# Mutating a helical minibinder against acyl carrier protein

The most distinctive residue at this site on acyl carrier protein is a tryptophan, carried near the end of a helix that begins at a run of aspartates. The binder is a 94-residue minibinder. Every structure and every effect on binding here is computed, not measured.

Target sequence: MRVEISEKVIQLFVDIIGFIDRSEVTEQTDFIHDYDIIDDDLTCFVMQIKWQFKLQATQEDWDRITTIEQIVDLIVQRRSSPL

Starting binder: SGGMTPEELREELEELIKEAKELIEEIEEFEPEPPPLEFMRDVEKLVGRLKVKVKRARKMPVREAVEMMRQVARILRSIVKALDEIKAEAEARR

Here is the predicted structure of the unmutated complex.
């Protein structure tokens, strides 16, 4: 379900970034620009998304993504087209 | 872990790095099932960079060093959790 995916993505973001309150994070959160995230935090976040959702995504896919909503949409889209 | 001294936080980081490396080695020993090679390679690279950050924190002002080390600890805890899950799945298939 999309809602369950959204909740998992938000929780993972909060777990990794750690200095933010979960109540502040929504699907509209721009994880690139709303927080001063260092490269290693972003790397860990992307890496764990790929693993936890078995997501196949290219760098080109990630280059276009800045919000949690966009990550959730990508996961949902790729579940429909696993190839 | 709030309230830790910088020295205690550094010790926690060293233990987390050690634990992550040990889990990686254990997972890679589960034959004949292939490990998740892409994830494991990504983890090894990230752990390596985090070790360098911890070393560099010794040359930073204390406030900045503590903030960086706390952030690194959160990342490492997340990595260890993921590795524990991979290990548990592999053990269930034995």
């Amino acid at each position: 379900m999309r809602v369950e995916i959204s909740e998992k993505v938000i929780q993972l973001f909060v777990d990794i970034i750690g200095f933010i309150d979960r109540s502040e994070v929504t699907e509209q959160t721009d994880f690139i620009h709303d927080y001063d995230i260092i490269d290693d935090d972003l790397t860990c976040f992307v890496m764990q998304i790929k693993w936890q959702f078995k997501l196949q995504a290219t760098q080109e896919d990630w280059d276009r993504i800045t919000t949690i909503e966009q990550i959730v949409d990508l996961i949902v889209q790729r579940r429909s087209s696993p190839l | 872990s709030g309230g830790m001294t910088p020295e205690e936080l550094r010790e926690e980081l060293e233990e987390l790095i050690k634990e992550a490396k040990e889990l990686i080695e254990e997972i890679e020993e589960f034959e004949p099932e292939p490990p998740p090679l892409e994830f494991m390679r990504d983890v090894e690279k990230l752990v390596g960079r985090l070790k360098v950050k911890v070393k560099r924190a010794r040359k930073m002002p204390v406030r900045e060093a503590v903030e960086m080390m706390r952030q690194v600890a959160r990342i490492l805890r997340s990595i260890v959790k993921a590795l524990d899950e991979i290990k548990a799945e592999a053990e269930a298939r034995r």

Each mutant is made from, and compared with, the best design so far, which I call the template. Mutations are always in the binder, and target residues are marked as such.

## Helix 3 and the target's Phe19 loop

The first mutation is p.Arg74Tyr, in helix 3. The starting binder has no reliable placement on the target, so Arg74 has no contacts to describe. Predicted binding after the mutation is much stronger. Tyr74 lies against target Ile17, Gly18 and Phe19 and hydrogen bonds to the backbone of that glycine. A flat ring with a hydroxyl probably settles on this stretch more readily than a flexible, charged arginine. This mutant becomes the template.

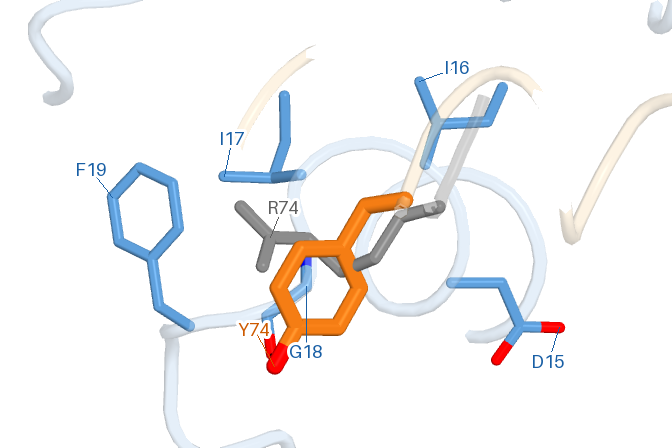
The p.Arg74Tyr site, with the old side chain in gray, the new one in orange and target Asp15 through Phe19 in blue. Only one of the repeated predictions is pictured each time, with dashes for its possible hydrogen bonds; the text counts only contacts that most of the models share.

Next come p.Leu37Arg, p.Gln71Arg and p.Ser78Thr. Leu37 has no consistent partner, Gln71 rests on target Ile38, and Ser78 hydrogen bonds to target Gln48. Swapping these in is expected to leave a much weaker binder. Arg37 stays out of the interface, Arg71 forms a salt bridge with target Asp41, and Thr78 meets target Cys44 without the old hydrogen bond. Helix 2 gains contact with target Thr43 but loses interactions with target Gln48, Lys50 and Trp51. That suggests the binder has shifted, though no single mutation can be blamed.

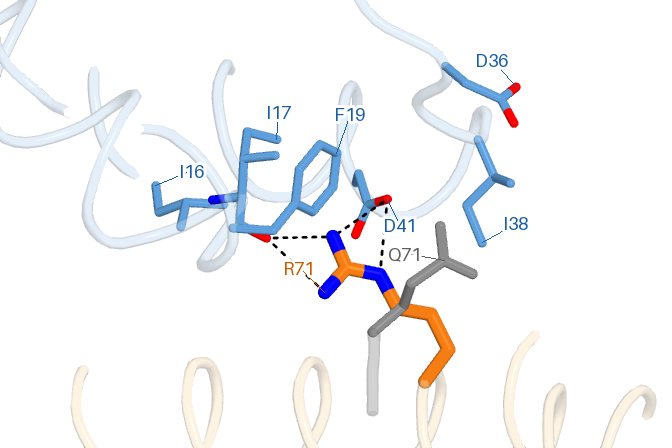
The p.Gln71Arg site with target Phe19, Ile38 and Asp41.

Another mutant combines p.Gln71Arg with p.Pro36Glu and p.Ile86Val. In the template, Gln71 touches target Ile38, while Pro36 and Ile86 both touch target Trp51. With these mutations, the modelled association seems to improve. Glu36 and Val86 keep the tryptophan contact. Arg71 pairs with target Asp41, leans on target Phe19 and hydrogen bonds to the backbone of target Ile17, plausibly because arginine has the reach and the donors to serve them together. Elsewhere, Asp42 replaces Glu38 as the partner of target Lys50, and Leu46 and Arg49 reach target Thr43, while Phe39 leaves target Gln48 and Tyr74 leaves target Phe19. The gain belongs to the set, and all three mutations carry forward.

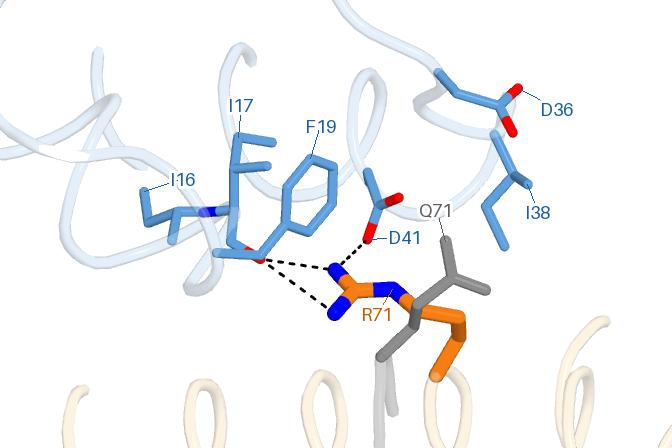
The p.Gln71Arg site with target Ile17, Phe19, Ile38 and Asp41.

## Helix 2 opposite target Asp40

Now take p.Leu46Gln, p.Leu50Lys and p.Ala82Glu. Leu46 sits against target Asp40, Thr43 and Cys44, Leu50 touches the same aspartate, and Ala82 in helix 3 grazes target Gln48. Binding after these changes is predicted to be far weaker, and the mutant has no dependable docked position. Making both leucines polar may remove useful packing, or the glutamate may crowd the target helix.

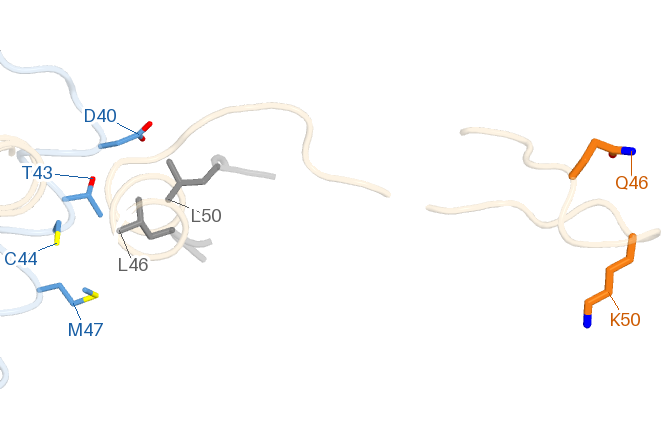
The p.Leu46Gln and p.Leu50Lys mutations, overlaid on the template's pose, with target Asp40, Thr43, Cys44 and Met47.

The combination of p.Glu36Gly, p.Leu46Ile and p.Leu50Phe changes the same leucines beside target Asp40, along with the glutamate on target Trp51. By prediction, swapping these in leaves a far poorer binder. Gly36 only brushes the tryptophan, Ile46 keeps target Asp40 and Thr43 but loses target Cys44, and Phe50 still rests on the aspartate. Losing the side chain at 36 and branching it closer to the backbone at 46 are both plausible costs.

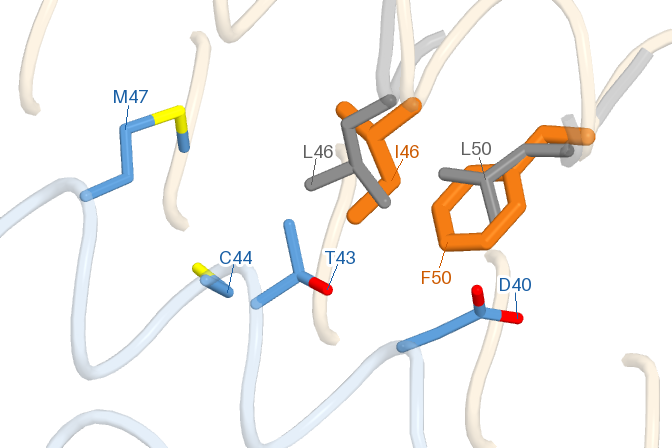
The p.Leu46Ile and p.Leu50Phe sites with target Asp40, Thr43, Cys44 and Met47.

Also in helix 2 are p.Asp42Asn, p.Leu46Phe and p.Arg49Leu. Asp42 touches target Met47 and pairs with target Lys50. Leu46 covers target Asp40, Thr43 and Cys44, while Arg49 pairs with that aspartate and hydrogen bonds to that threonine. With this set, the computed association deteriorates sharply, and no convincing complex emerges. The charges behind those salt bridges are gone and a bulky ring sits between them, either of which could be responsible.

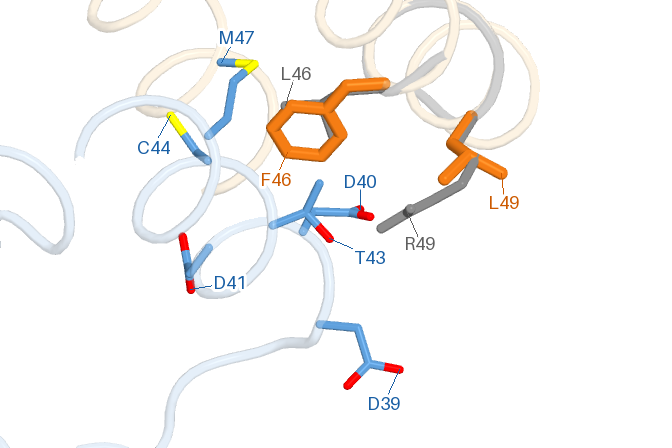
The p.Leu46Phe and p.Arg49Leu mutations, overlaid on the template's pose, with target Asp40, Thr43, Cys44 and Met47.

## The middle of helix 3

Here p.Gly3Glu accompanies p.Leu37Arg and p.Ser78Thr. Neither Gly3, in a loop, nor Leu37 holds a contact, while Ser78 hydrogen bonds to target Gln48. Modelled binding after these mutations is stronger, and the mutant becomes the template. Glu3 and Arg37 find no lasting partner. Thr78 keeps the hydrogen bond and also rests on target Ile16, so its extra methyl group may add packing. Arg37 and Thr78 also appear in the much weaker second mutant, which suggests that their effect depends on the surrounding sequence.

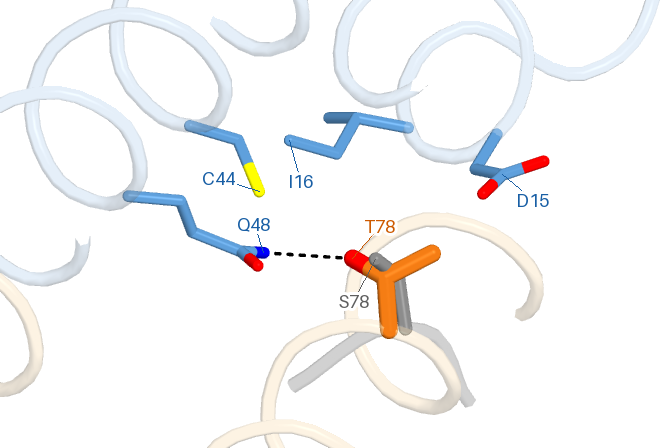
The p.Ser78Thr site with target Asp15, Ile16, Cys44 and Gln48.

The following mutant carries p.Pro6Glu, p.Gly48Asp and p.Ile75Asn. Pro6 in helix 1 and Gly48 in helix 2 have no regular contact with the target, whereas Ile75 lies against target Asp40, Asp41 and Cys44. Swapping in the three is predicted to give a stronger binder, and all are kept. Asn75 hydrogen bonds to target Asp41 and still touches the cysteine, and an amide probably suits this acidic patch better than a hydrocarbon does. Glu6 and Asp48 remain outside the interface, though they could contribute through the binder's own fold.

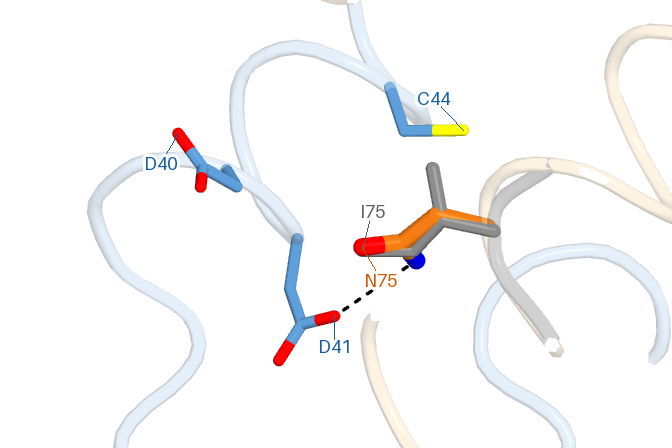
The p.Ile75Asn site with target Asp40, Asp41 and Cys44.

Consider p.Arg71Ile, p.Asn75Trp and p.Ala82Glu. Arg71 links target Ile17, Phe19 and Asp41, Asn75 bonds to the same aspartate, and Ala82 just reaches target Gln48. With these mutations, the predicted association falls off steeply, leaving no trustworthy placement. Isoleucine cannot reproduce the arginine's polar bonds, and tryptophan is probably too large for position 75. Glu82 is again a possible contributor.

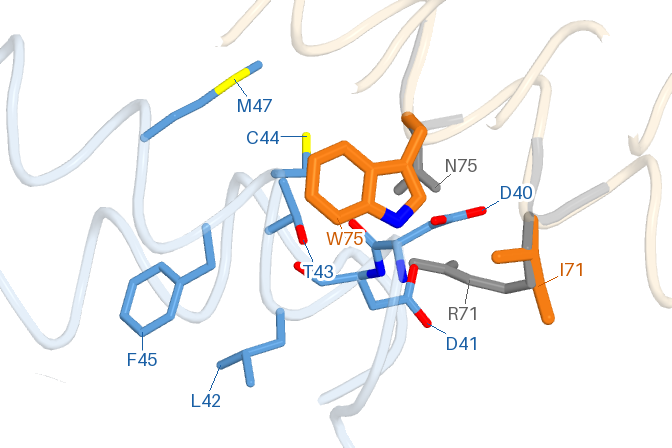
The p.Asn75Trp and p.Arg71Ile mutations, overlaid on the template's pose, with target Asp40, Asp41, Cys44 and Met47.

A different set is p.Glu36Asn, p.Phe39Leu and p.Asn75Asp. Glu36 touches target Trp51, Phe39 touches target Met47 and Trp51, and Asn75 engages target Asp41 and Cys44. Computed binding afterward is much weaker, with no well-defined complex. Asp75 would turn a hydrogen bond donor into a negative charge beside the target's aspartates, so repulsion is a reasonable guess. The smaller residues at 36 and 39 may also cover the tryptophan less well.

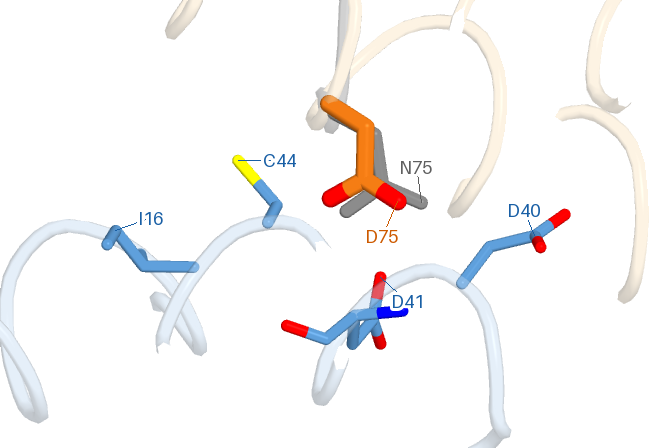
The p.Asn75Asp site with target Ile16, Asp40, Asp41 and Cys44.

## Along the target's Met47 helix

The mutations p.Asp42Phe, p.Arg49Asp and p.Arg71Ile replace the salt bridge partners of target Lys50, Asp40 and Asp41, respectively. Swapping them in is expected to leave a far weaker binder, and it cannot be placed with confidence. Lost charge complementarity is the likely cause, since Phe42 and Ile71 are neutral and Asp49 would face another acid.

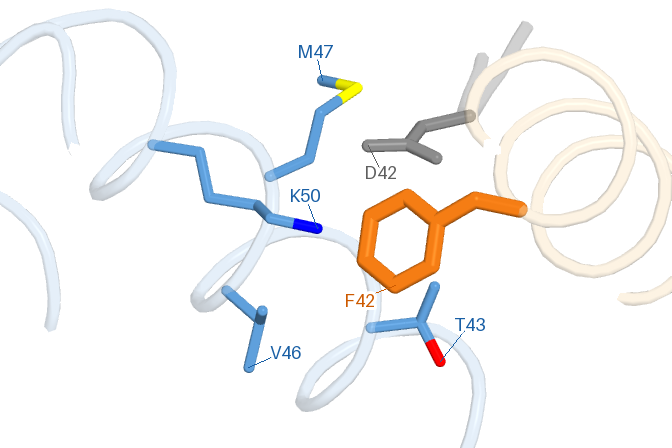
The p.Asp42Phe site with target Thr43, Val46, Met47 and Lys50.

Then there are p.Leu46Arg, p.Lys53Tyr and p.Glu85Leu. In this template Leu46 nestles among target Asp40, Thr43, Cys44 and Met47, Lys53 pairs with target Asp40, and Glu85 skims target Gln52. With these changes, the modelled association seems to deteriorate badly, and the docking becomes uncertain. Arg46 may bury a charge where leucine fits, and Tyr53 cannot form the lysine's salt bridge.

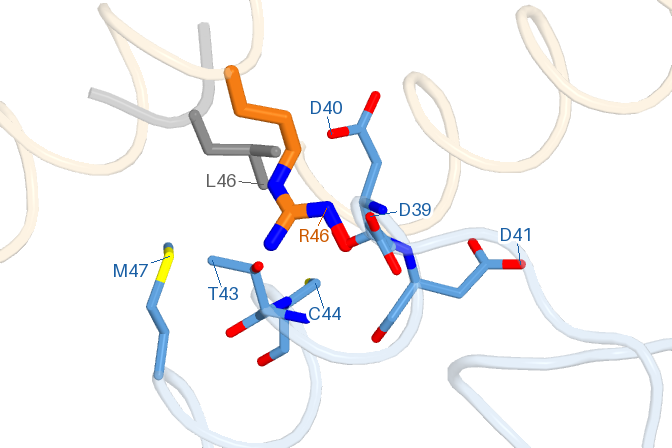
The p.Leu46Arg site with target Asp40, Thr43, Cys44 and Met47.

The single mutation p.Thr78Glu replaces the residue that touches target Ile16 and hydrogen bonds to target Gln48. Predicted binding after it is much weaker. Glu78 makes only glancing contact with target Asp15, Ile16, Cys44 and Gln48. Asn75 also comes off target Cys44, and Ile79 off target Met47. A long, charged side chain apparently fits poorly here and loosens the neighboring packing.

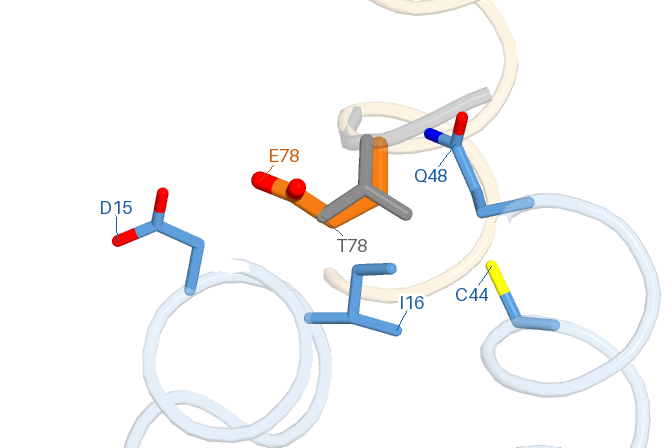
The p.Thr78Glu site with target Asp15, Ile16, Cys44 and Gln48.

Across both helices, p.Leu46Asn, p.Ile79Asn and p.Val86Ile come together. Leu46 and Ile79 share target Met47, and Val86 rests on target Trp51. The swap is computed to leave a much poorer binder with no settled position. I suspect the asparagines, which remove nonpolar surface around the methionine, because earlier templates dock with Ile86. The mutant does not separate these effects, however.

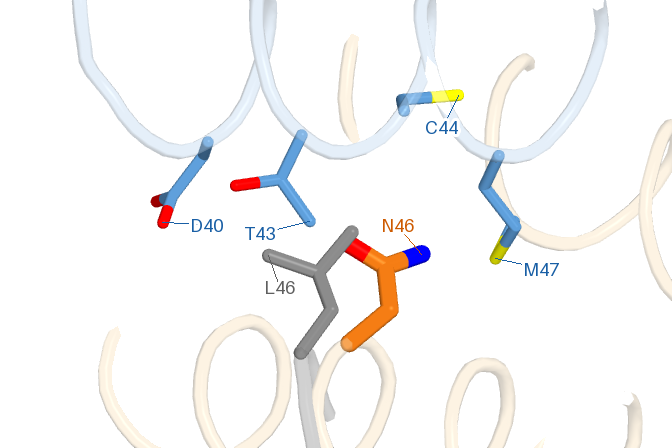
The p.Leu46Asn site with target Asp40, Thr43, Cys44 and Met47.

## Around the edges of the site

Another mutant has p.Val43Leu, p.Tyr74Leu and p.Glu89Met. Val43 touches target Met47, and Glu89 lightly brushes target Trp51 and Lys54. Tyr74 lies on target Ile17 and Gly18, and its hydrogen bond now goes to the backbone of target Asp15. With these mutations, the predicted association worsens greatly. Leu43 reaches both target Met47 and Trp51, Met89 has no stable contact, and Leu74 only skims target Asp15 through Gly18. New bonds from Arg71 to the backbone of target Ile16 and from Lys81 to target Asp15 do not compensate. Given the first mutant, losing the tyrosine is the likeliest cause.

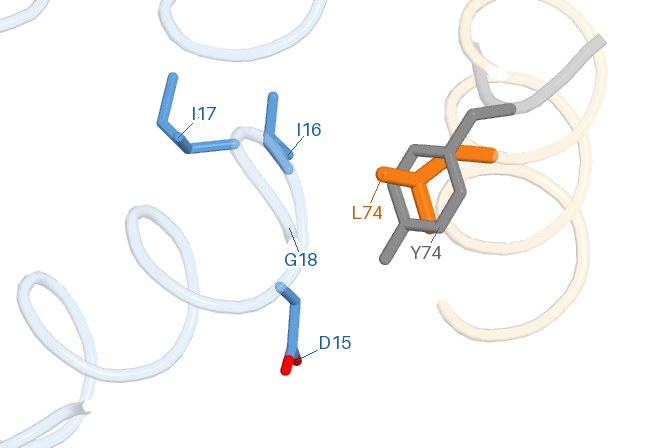
The p.Tyr74Leu site with target Asp15, Ile16, Ile17 and Gly18.

On its own, p.Leu50Phe changes a residue resting on target Asp40. Modelled binding after it is about the same, and the template keeps Leu50. Phe50 touches the same aspartate, so the ring seems to have room but little to add. This points toward Gly36 or Ile46 as the trouble in the earlier Phe50 mutant, although the template differs.

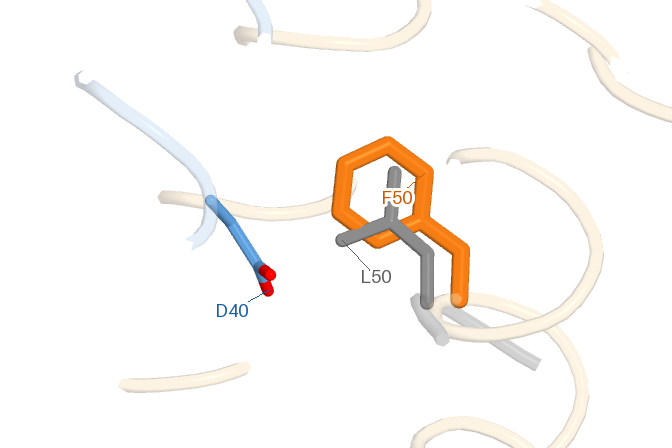
The p.Leu50Phe site with target Asp40.

In helix 3, p.Ala82Leu enlarges a residue that only just meets target Gln48. Swapping it in is predicted to leave a much weaker binder. Leu82 presses on target Gln48 and Trp51, and Glu89 settles on that tryptophan. Meanwhile, Thr78 loses its hydrogen bond to target Gln48 and Ile79 leaves target Met47. The leucine probably acts as a wedge, making its contacts at its neighbors' expense.

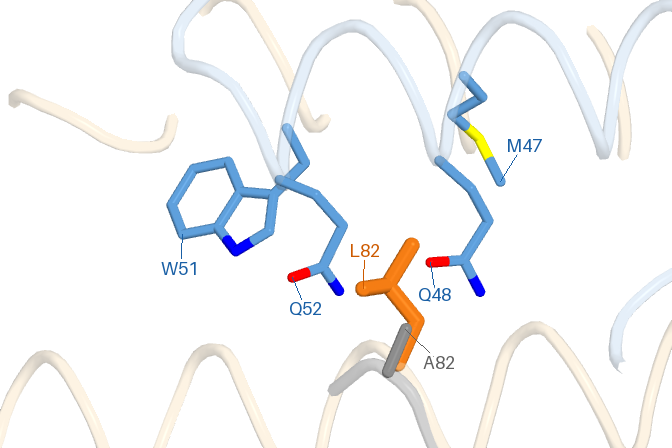
The p.Ala82Leu site with target Met47, Gln48, Trp51 and Gln52.

## The whole interface

The best design overall is the template formed when Asn75 comes in. It carries p.Gly3Glu, p.Pro6Glu, p.Pro36Glu, p.Leu37Arg, p.Gly48Asp, p.Gln71Arg, p.Arg74Tyr, p.Ile75Asn, p.Ser78Thr and p.Ile86Val. Its interface is confidently modelled, and it is predicted to bind far better than the starting binder.

Final binder: SGEMTEEELREELEELIKEAKELIEEIEEFEPEPPEREFMRDVEKLVDRLKVKVKRARKMPVREAVEMMRRVAYNLRTIVKALDEVKAEAEARR

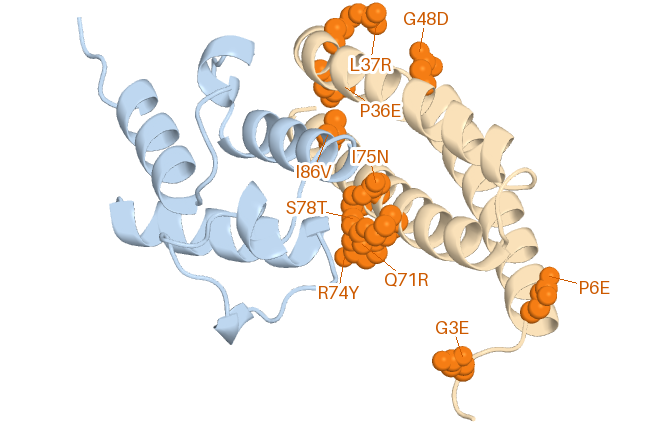
The final complex, with the target in pale blue, the binder in pale orange and side chains that differ from the start as orange spheres.

The predictions favor a nonpolar core on the target helix. Leu46 covers target Thr43 and Cys44 and joins Phe39, Val43 and Ile79 around target Met47, while Glu36, Phe39 and Val86 meet target Trp51. Around that core they favor matched polar partners: Arg49 and Lys53 for target Asp40, Arg71 and the neutral Asn75 for target Asp41, and Asp42 for target Lys50. These preferences rest on contacts and combined mutations, so each residue's share is uncertain.

Single mutations give the clearest guidance, favoring tyrosine over arginine at 74, a compact threonine over glutamate at 78, and a small alanine over leucine at 82. Position 50 accepts leucine or phenylalanine. The predictions argue against polar residues at 46 and 79, acids facing the target's aspartates, and added bulk where helix 3 lies close to the target.